Engineer: The target is a DUF721 domain-containing protein from Flavobacteriales: MYRKKYEKRTSNQQSLSELIDFIFKQAGKEELMLEVKAEIAWRKLMGTFLEQWTDKMEVKKGVIYLKINSPAMRNEIIYAKSKIIENINEELDKDYIYDLKIY

The starting binder is a nanobody: ELQLVESGGGLVQAGGSLTVSCAASGRTISNFTLGWSRQAPGKERELVAVINIFGINSYADTVKGRFTISRDNAKNTLYLQMNSLKPEDTAMYYCAAEDVDDWQYVYWGQGTQVTVSG

Computed backbone of the complex, before any changes:
């Protein structure tokens, strides 16, 4: 164990993404890993200021499900759907999200 | 480091219009979610308008239909167009910015005073 010179190279500066990858790959739950990372990407890219108009957001099997309490905001998300998906998948480094559904 | 400077505040009569601006420097605003907050004396700060990097926006119910937020990334500037102003809109207006890549920090300007009389 101690002979692994690279094990401690980032002991104080691990990225959240790397930790998530390690834990989920150890458990063999890669789909759940992608769902969690997509939720984090959503919050990062959409901005926390807009959360007060988002009643629910969840990611299941490559789809983002949203409940938005502003009709105007719903329409703007629909208009920007492709760009949002593109940016989330770019953040994931994988073409995982393929749809957005708003209730 | 991002710096935000508001301008365009002043005294206006009820029913009037005013545009406030927020000039950003030090960094480009293209990767920021931006907003306007206001605080009247003795009241809590209220987020009144928001626009993110996709151009998706929302407004507090108290200003919906009267205020319009916009951003000009080429000029590194955020705007708030305020129409049909009421005495209740009297407040210090602050520009706010949230970095997409480091969203635990919110940058604030020093504010511009808007006073609505009548």
């Amino acid at each position: 164990m101690y002979r692994k010179k690279y094990e401690k190279r980032t002991s104080n500066q691990q990225s959240l993404s790397e930790l998530i990858d390690f834990i989920f790959k150890q458990a063999g739950k890669e789909e759940l890993m992608l769902e969690v990372k997509a939720e984090i990407a959503w919050r990062k890219l959409m901005g926390t200021f807009l959360e007060q108009w988002t009643d629910k957001m969840e990611v299941k099997k490559g789809v983002i499900y949203l409940k938005i309490n502003s009709p105007a905001m719903r329409n703007e998300i629909i208009y920007a759907k492709s760009k949002i998906i593109e940016n989330i998948n770019e953040e994931l480094d994988k073409d995982y999200i393929y749809d957005l559904k708003i209730y | 480091e991002l710096q935000l400077v508001e301008s365009g505040g002043g005294l206006v009569q009820a029913g009037g219009s005013l545009t406030v601006s927020c000039a950003a420097s030090g960094r480009t605003i293209s990767n920021f979610t931006l907003g306007w907050s206001r605080q009247a004396p003795g009241k809590e700060r209220e987020l009144v308008a928001v626009i993110n990097i996709f151009g998706i926006n929302s407004y507090a119910d108290t200003v919906k239909g009267r205020f319009t937020i916009s951003r000009d990334n080429a000029k590194n500037t955020l705007y708030l167009q305020m129409n049909s102003l009421k005495p209740e809109d009297t407040a210090m207006y602050y520009c706010a910015a949230e970095d997409v890549d480091d969203w635990q920090y919110v940058y604030w300007g020093q504010g511009t005073q808007v006073t609505v009389s009548g």

Where do they meet?

Analyst: On a mostly helical surface. The binder's CDR2 lies against target residues including Met46, Leu50, Trp53 and Ile84, while CDR3 covers Arg43 to Phe49. CDR1 and the framework also touch the target's Phe49. Numbering runs sequentially along each chain, without an antibody scheme. All structures and binding effects here are computed, not measured.

Engineer: Might a candidate with tryptophan in place of the binder's Ser58 bind more poorly?

Analyst: Yes, poorer binding is expected. This CDR2 serine rests against the target's Trp53. The candidate cannot be placed reliably, but tryptophan may be too bulky here.

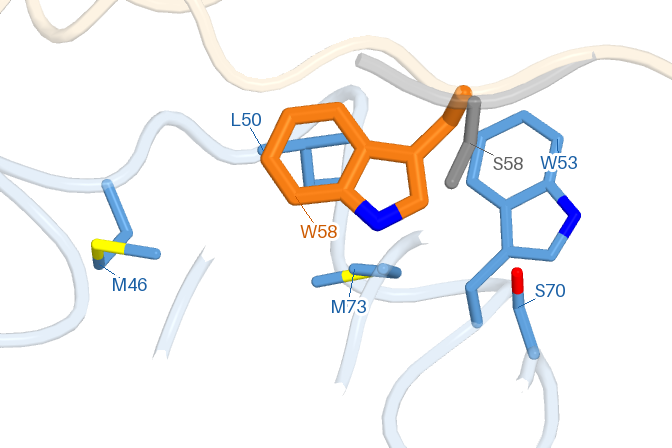
Tryptophan in place of Ser58, overlaid on the parent pose near target Trp53 and Met73, with the old side chain gray, the new orange and target residues blue. These views use one predicted model apiece and draw its polar contacts as dashes; the text goes by what most predictions agree on, which may be fewer bonds.

Engineer: Does threonine in place of Gly55 damage the interface?

Analyst: No, predicted binding holds. Either residue at this CDR2 position only grazes the target's Glu76. The parent sequence, meaning the best so far, changes only for a gain, so glycine stays.

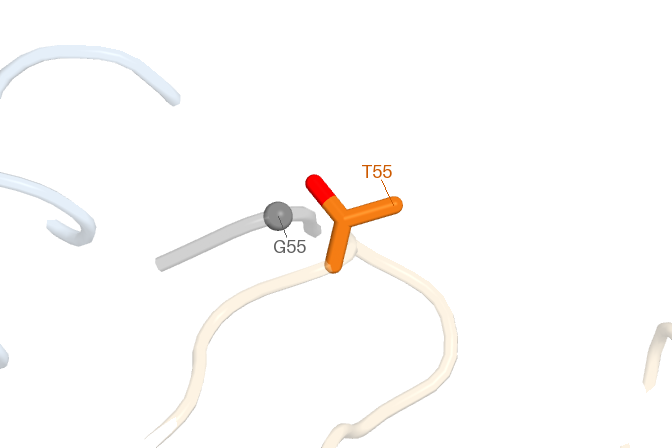
Threonine in place of Gly55, with no target residue near enough to draw.

Engineer: How does valine in place of Phe54 rank against the parent sequence?

Analyst: Below it in predicted binding. This CDR2 ring nestles among the target's Leu45, Met46, Lys83, Ile84 and Asn87. Valine is also hydrophobic but probably too short to span them, though its pose is uncertain.

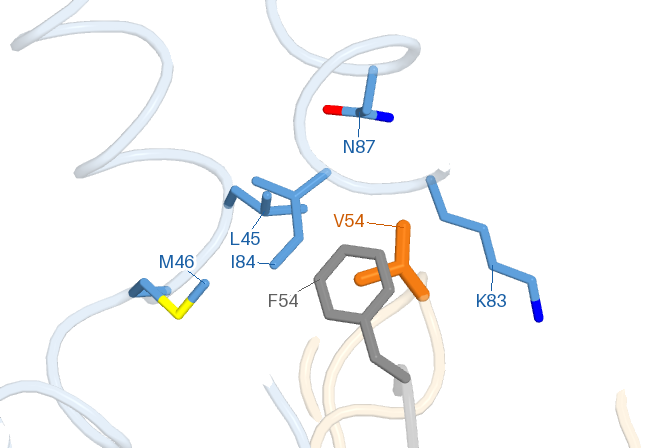
Valine in place of Phe54, near target Leu45, Met46 and Ile84.

Engineer: What is the expected effect of histidine in place of Phe54?

Analyst: It should diminish binding greatly. No dependable pose emerges. Histidine keeps a ring but is smaller and more polar, so the two swaps suggest this patch needs both bulk and hydrophobicity. Phe54 stays.

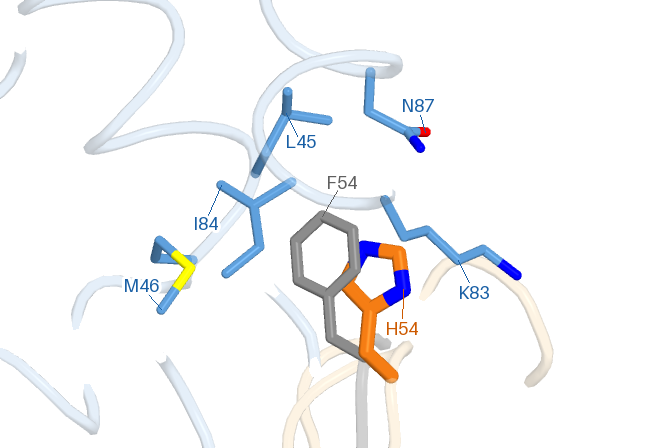
Histidine in place of Phe54, overlaid on the parent pose near target Leu45, Met46 and Ile84.

Engineer: Is asparagine in place of Asp101 likely to make the binder stickier?

Analyst: No, predicted binding is about the same, so aspartate stays. This CDR3 residue only brushes the target's Lys44. Asparagine makes no lasting contact, and the binder's Val100 loses touch with target Leu45, apparently at little cost.

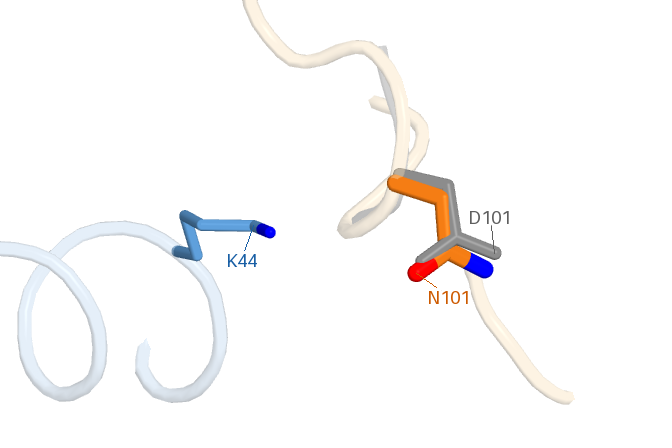
Asparagine in place of Asp101, near target Lys44.

Engineer: Might tyrosine in place of Glu98 weaken binding?

Analyst: Yes, far poorer binding is expected. From CDR3, glutamate lies along the target's Gly47 to Phe49 and hydrogen-bonds to both the backbone and side chain of Thr48. The candidate has no trustworthy pose; a large ring presumably cannot reproduce those bonds.

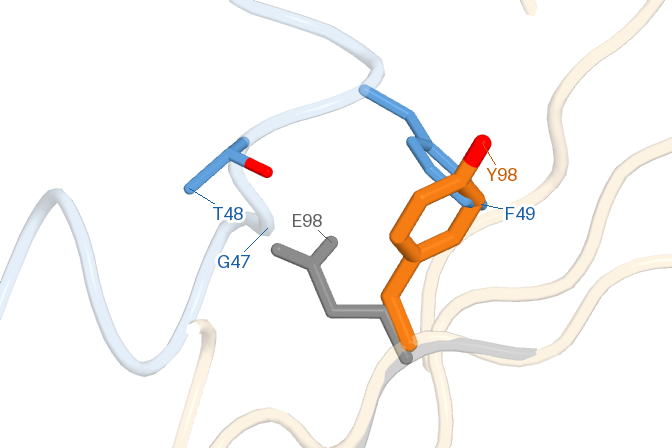
Tyrosine in place of Glu98, overlaid on the parent pose near target Gly47, Thr48 and Phe49.

Engineer: Does threonine in place of Asn57 harm the interface?

Analyst: No, it is predicted to benefit binding. Asparagine hardly reaches the target's Met73 and Glu76, whereas threonine hydrogen-bonds to Glu76 through both backbone and side chain. Its short hydroxyl-bearing arm may let the two donors meet one carboxylate. Thr57 joins the parent sequence's CDR2.

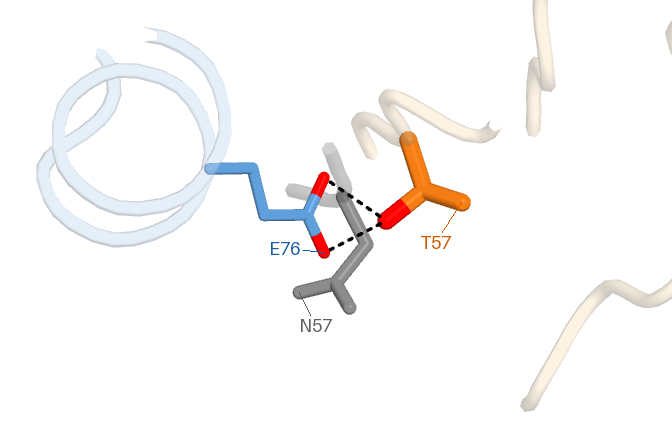
Threonine in place of Asn57, near target Glu76.

Engineer: Where does leucine in place of Asn52 rank?

Analyst: Far below the parent sequence in predicted binding. This CDR2 asparagine hydrogen-bonds to the target's Met46 backbone and touches Leu50. Leucine is similar in size, but its side chain cannot make that bond. That is a plausible cause, though the candidate's placement is unresolved.

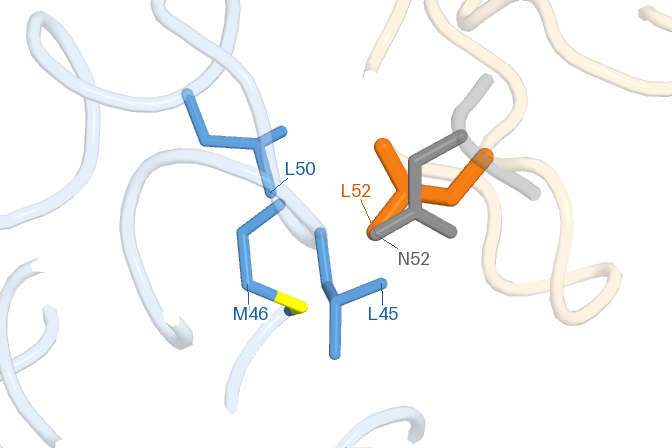
Leucine in place of Asn52, near target Leu45, Met46 and Leu50.

Engineer: What should I expect from glutamine in place of Glu98 with arginine in place of Asp101?

Analyst: The pair is expected to diminish binding. Gln98 loses the bonds to target Thr48. Asp101 forms a salt bridge with target Lys44 in the current parent, while arginine pairs with target Glu90 and Glu91 instead. The binder shifts, gaining some contacts, but its Thr33 leaves target Phe49 and its Val50 leaves target Leu50 and Trp53. Neither swap can be blamed alone, and neither is kept.

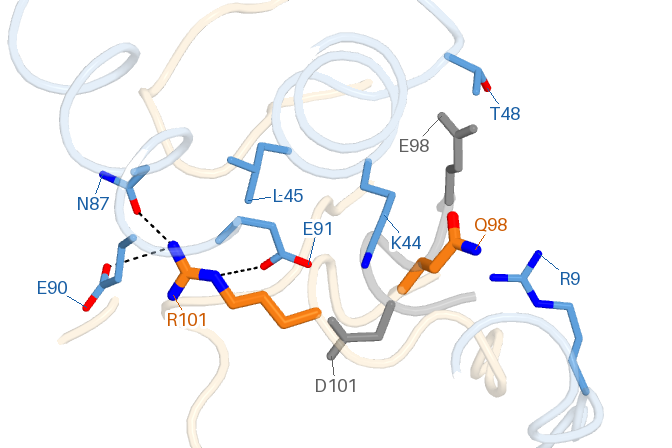
Glutamine in place of Glu98 and arginine in place of Asp101, near target Lys44, Thr48, Glu90 and Glu91.

Engineer: Is alanine in place of Ser58 likely to make it stickier?

Analyst: Yes, it is predicted to be stickier, and Ala58 is carried forward. Both residues lean on the target's Trp53. Given the earlier tryptophan result, a small nonpolar group seems to suit the space beside that ring.

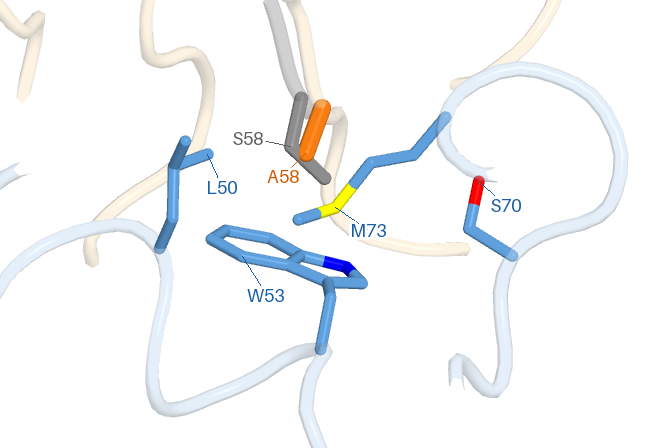
Alanine in place of Ser58, near target Leu50, Trp53 and Met73.

Engineer: Might tyrosine in place of Thr57 with threonine in place of Ala58 bind more poorly?

Analyst: Yes, poorer binding is expected. Tyrosine touches the target's Glu76 without the hydrogen bonds. Thr58 keeps target Trp53 and adds Met73 and a bond to Ser70, but the binder's Asp101 loses its salt bridge. The losses may outweigh the gains, though the swaps cannot be judged separately.

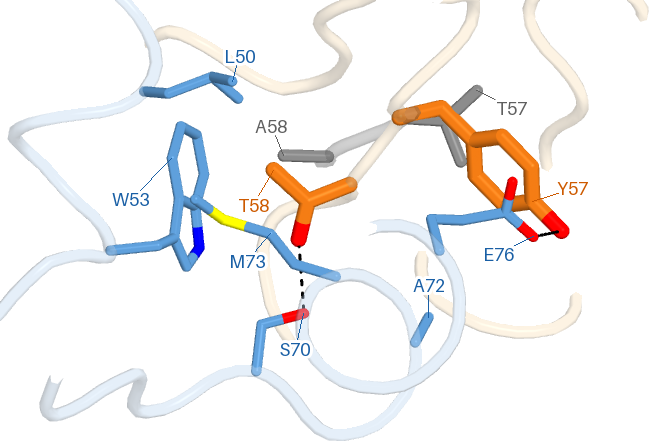
Tyrosine in place of Thr57 and threonine in place of Ala58, near target Trp53, Ser70, Met73 and Glu76.

Engineer: Does proline in place of Trp103 damage the interface?

Analyst: No, predicted binding improves, and Pro103 enters the parent sequence. The tryptophan lies against the target's Lys44 and Thr48, while proline merely skims Gln13. The binder's Glu98 also loses a bond to the target's Phe49 backbone. These contacts do not explain the gain; proline might favor a useful CDR3 shape.

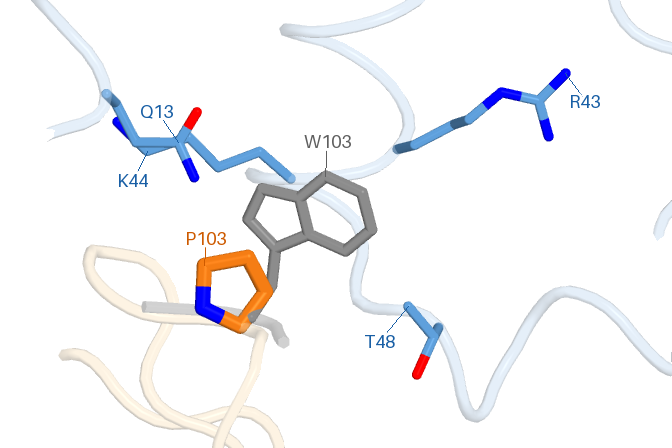
Proline in place of Trp103, near target Gln13, Lys44 and Thr48.

Engineer: How does glycine in place of Gln104 with isoleucine in place of Val106 rank?

Analyst: Above the parent sequence in predicted binding, so both CDR3 swaps are kept. Position 104 has no stable target contact either way. Position 106 still meets the target's Phe49, while the binder's Glu98 stops touching it. Isoleucine might fit that ring better, or glycine might ease the loop's turn, but neither is tried alone.

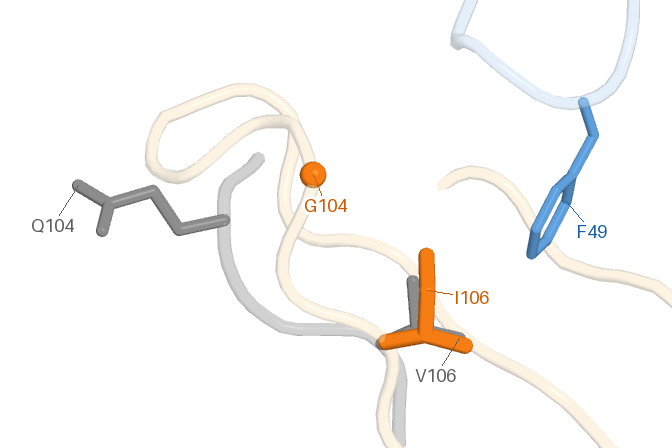
Glycine in place of Gln104 and isoleucine in place of Val106, with target Phe49.

Engineer: What is the expected effect of aspartate in place of Glu98?

Analyst: It is expected to diminish binding. Aspartate keeps the charge and the bond to the target's Thr48 side chain, and touches Phe49, but loses the Thr48 backbone bond. Glutamate's extra reach appears to matter.

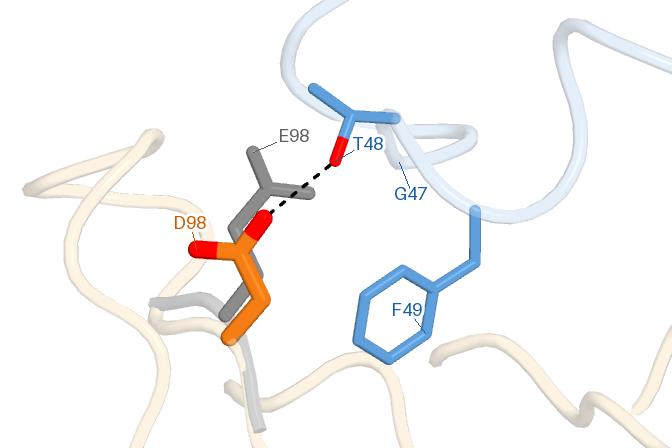
Aspartate in place of Glu98, near target Gly47, Thr48 and Phe49.

Engineer: Would leucine in place of Thr33 with serine in place of Tyr59 make it stickier?

Analyst: No, it is predicted to be far less sticky. In CDR1, leucine keeps the target's Phe49 but loses Gly47. In CDR2, Tyr59's backbone bond to target Trp53 gives way to a glancing contact. The binder's Leu47 and Ala96 also leave target Phe49, and its Ile56 leaves target Leu50, suggesting that the pair loosens the hydrophobic center.

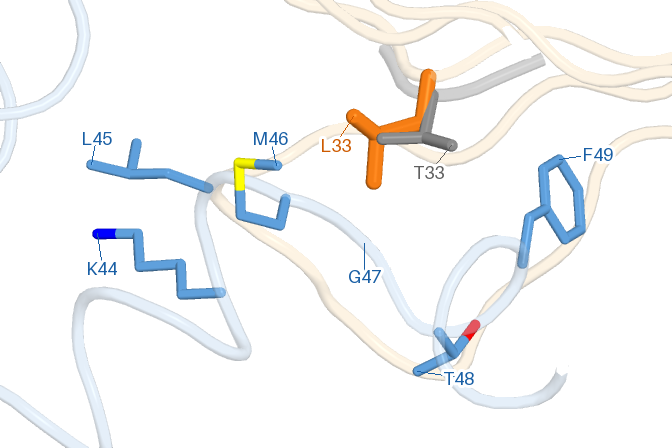
Leucine in place of Thr33, near target Gly47, Thr48 and Phe49.

Engineer: Might tryptophan in place of Val100 weaken binding?

Analyst: Yes, much poorer binding is expected. Both residues reach from CDR3 to the target's Lys44 and Leu45, and tryptophan adds Glu91. The contacts do not account for the drop, though the bulk may strain the loop.

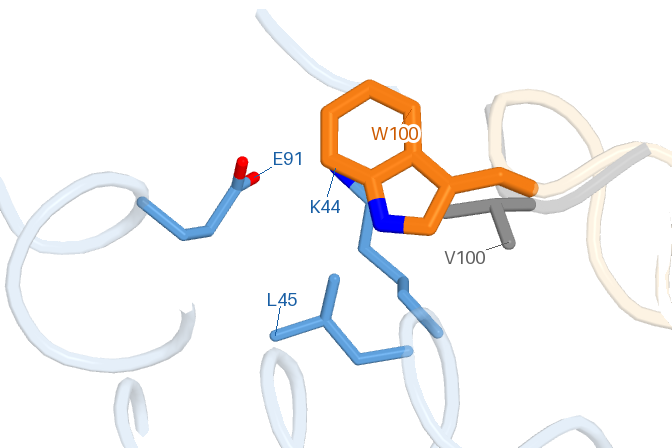
Tryptophan in place of Val100, with the parent overlaid on the new pose near target Lys44, Leu45 and Glu91.

Engineer: Which candidate comes out best overall?

Analyst: The one carrying Thr57, Ala58, Pro103, Gly104 and Ile106. Its predicted binding is far better than the starting binder's, and its interface is modelled with confidence: ELQLVESGGGLVQAGGSLTVSCAASGRTISNFTLGWSRQAPGKERELVAVINIFGITAYADTVKGRFTISRDNAKNTLYLQMNSLKPEDTAMYYCAAEDVDDPGYIYWGQGTQVTVSG

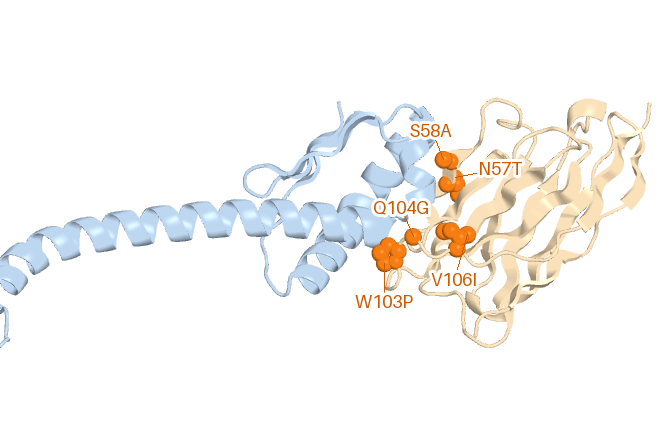
The final complex, with the target pale blue, the binder pale orange and side chains that differ from the start as orange spheres.

Engineer: What does this target want from a binder?

Analyst: The predictions favor close, largely nonpolar packing around the target's Phe49, Leu50 and Trp53, supplied by the binder's Thr33, Leu47, Val50, Ala96, Ile106 and a small Ala58. Alongside, they favor a large hydrophobic ring at binder position 54, with Ile56 covering target Met46 and Ile77.

They also favor well-placed hydrogen bonds from binder to target: Asn52 to the Met46 backbone, Thr57 to Glu76, the Tyr59 backbone to Trp53, and a full-length Glu98 to Thr48. In CDR3, Pro103 is favored despite little contact, as is Gly104 when paired with Ile106.

On the binder, they argue against large aromatics at 58, 98 or 100, a smaller or more polar residue at 54, a nonpolar one at 52, and a shorter acid at 98. Added contacts alone do not ensure better predicted binding.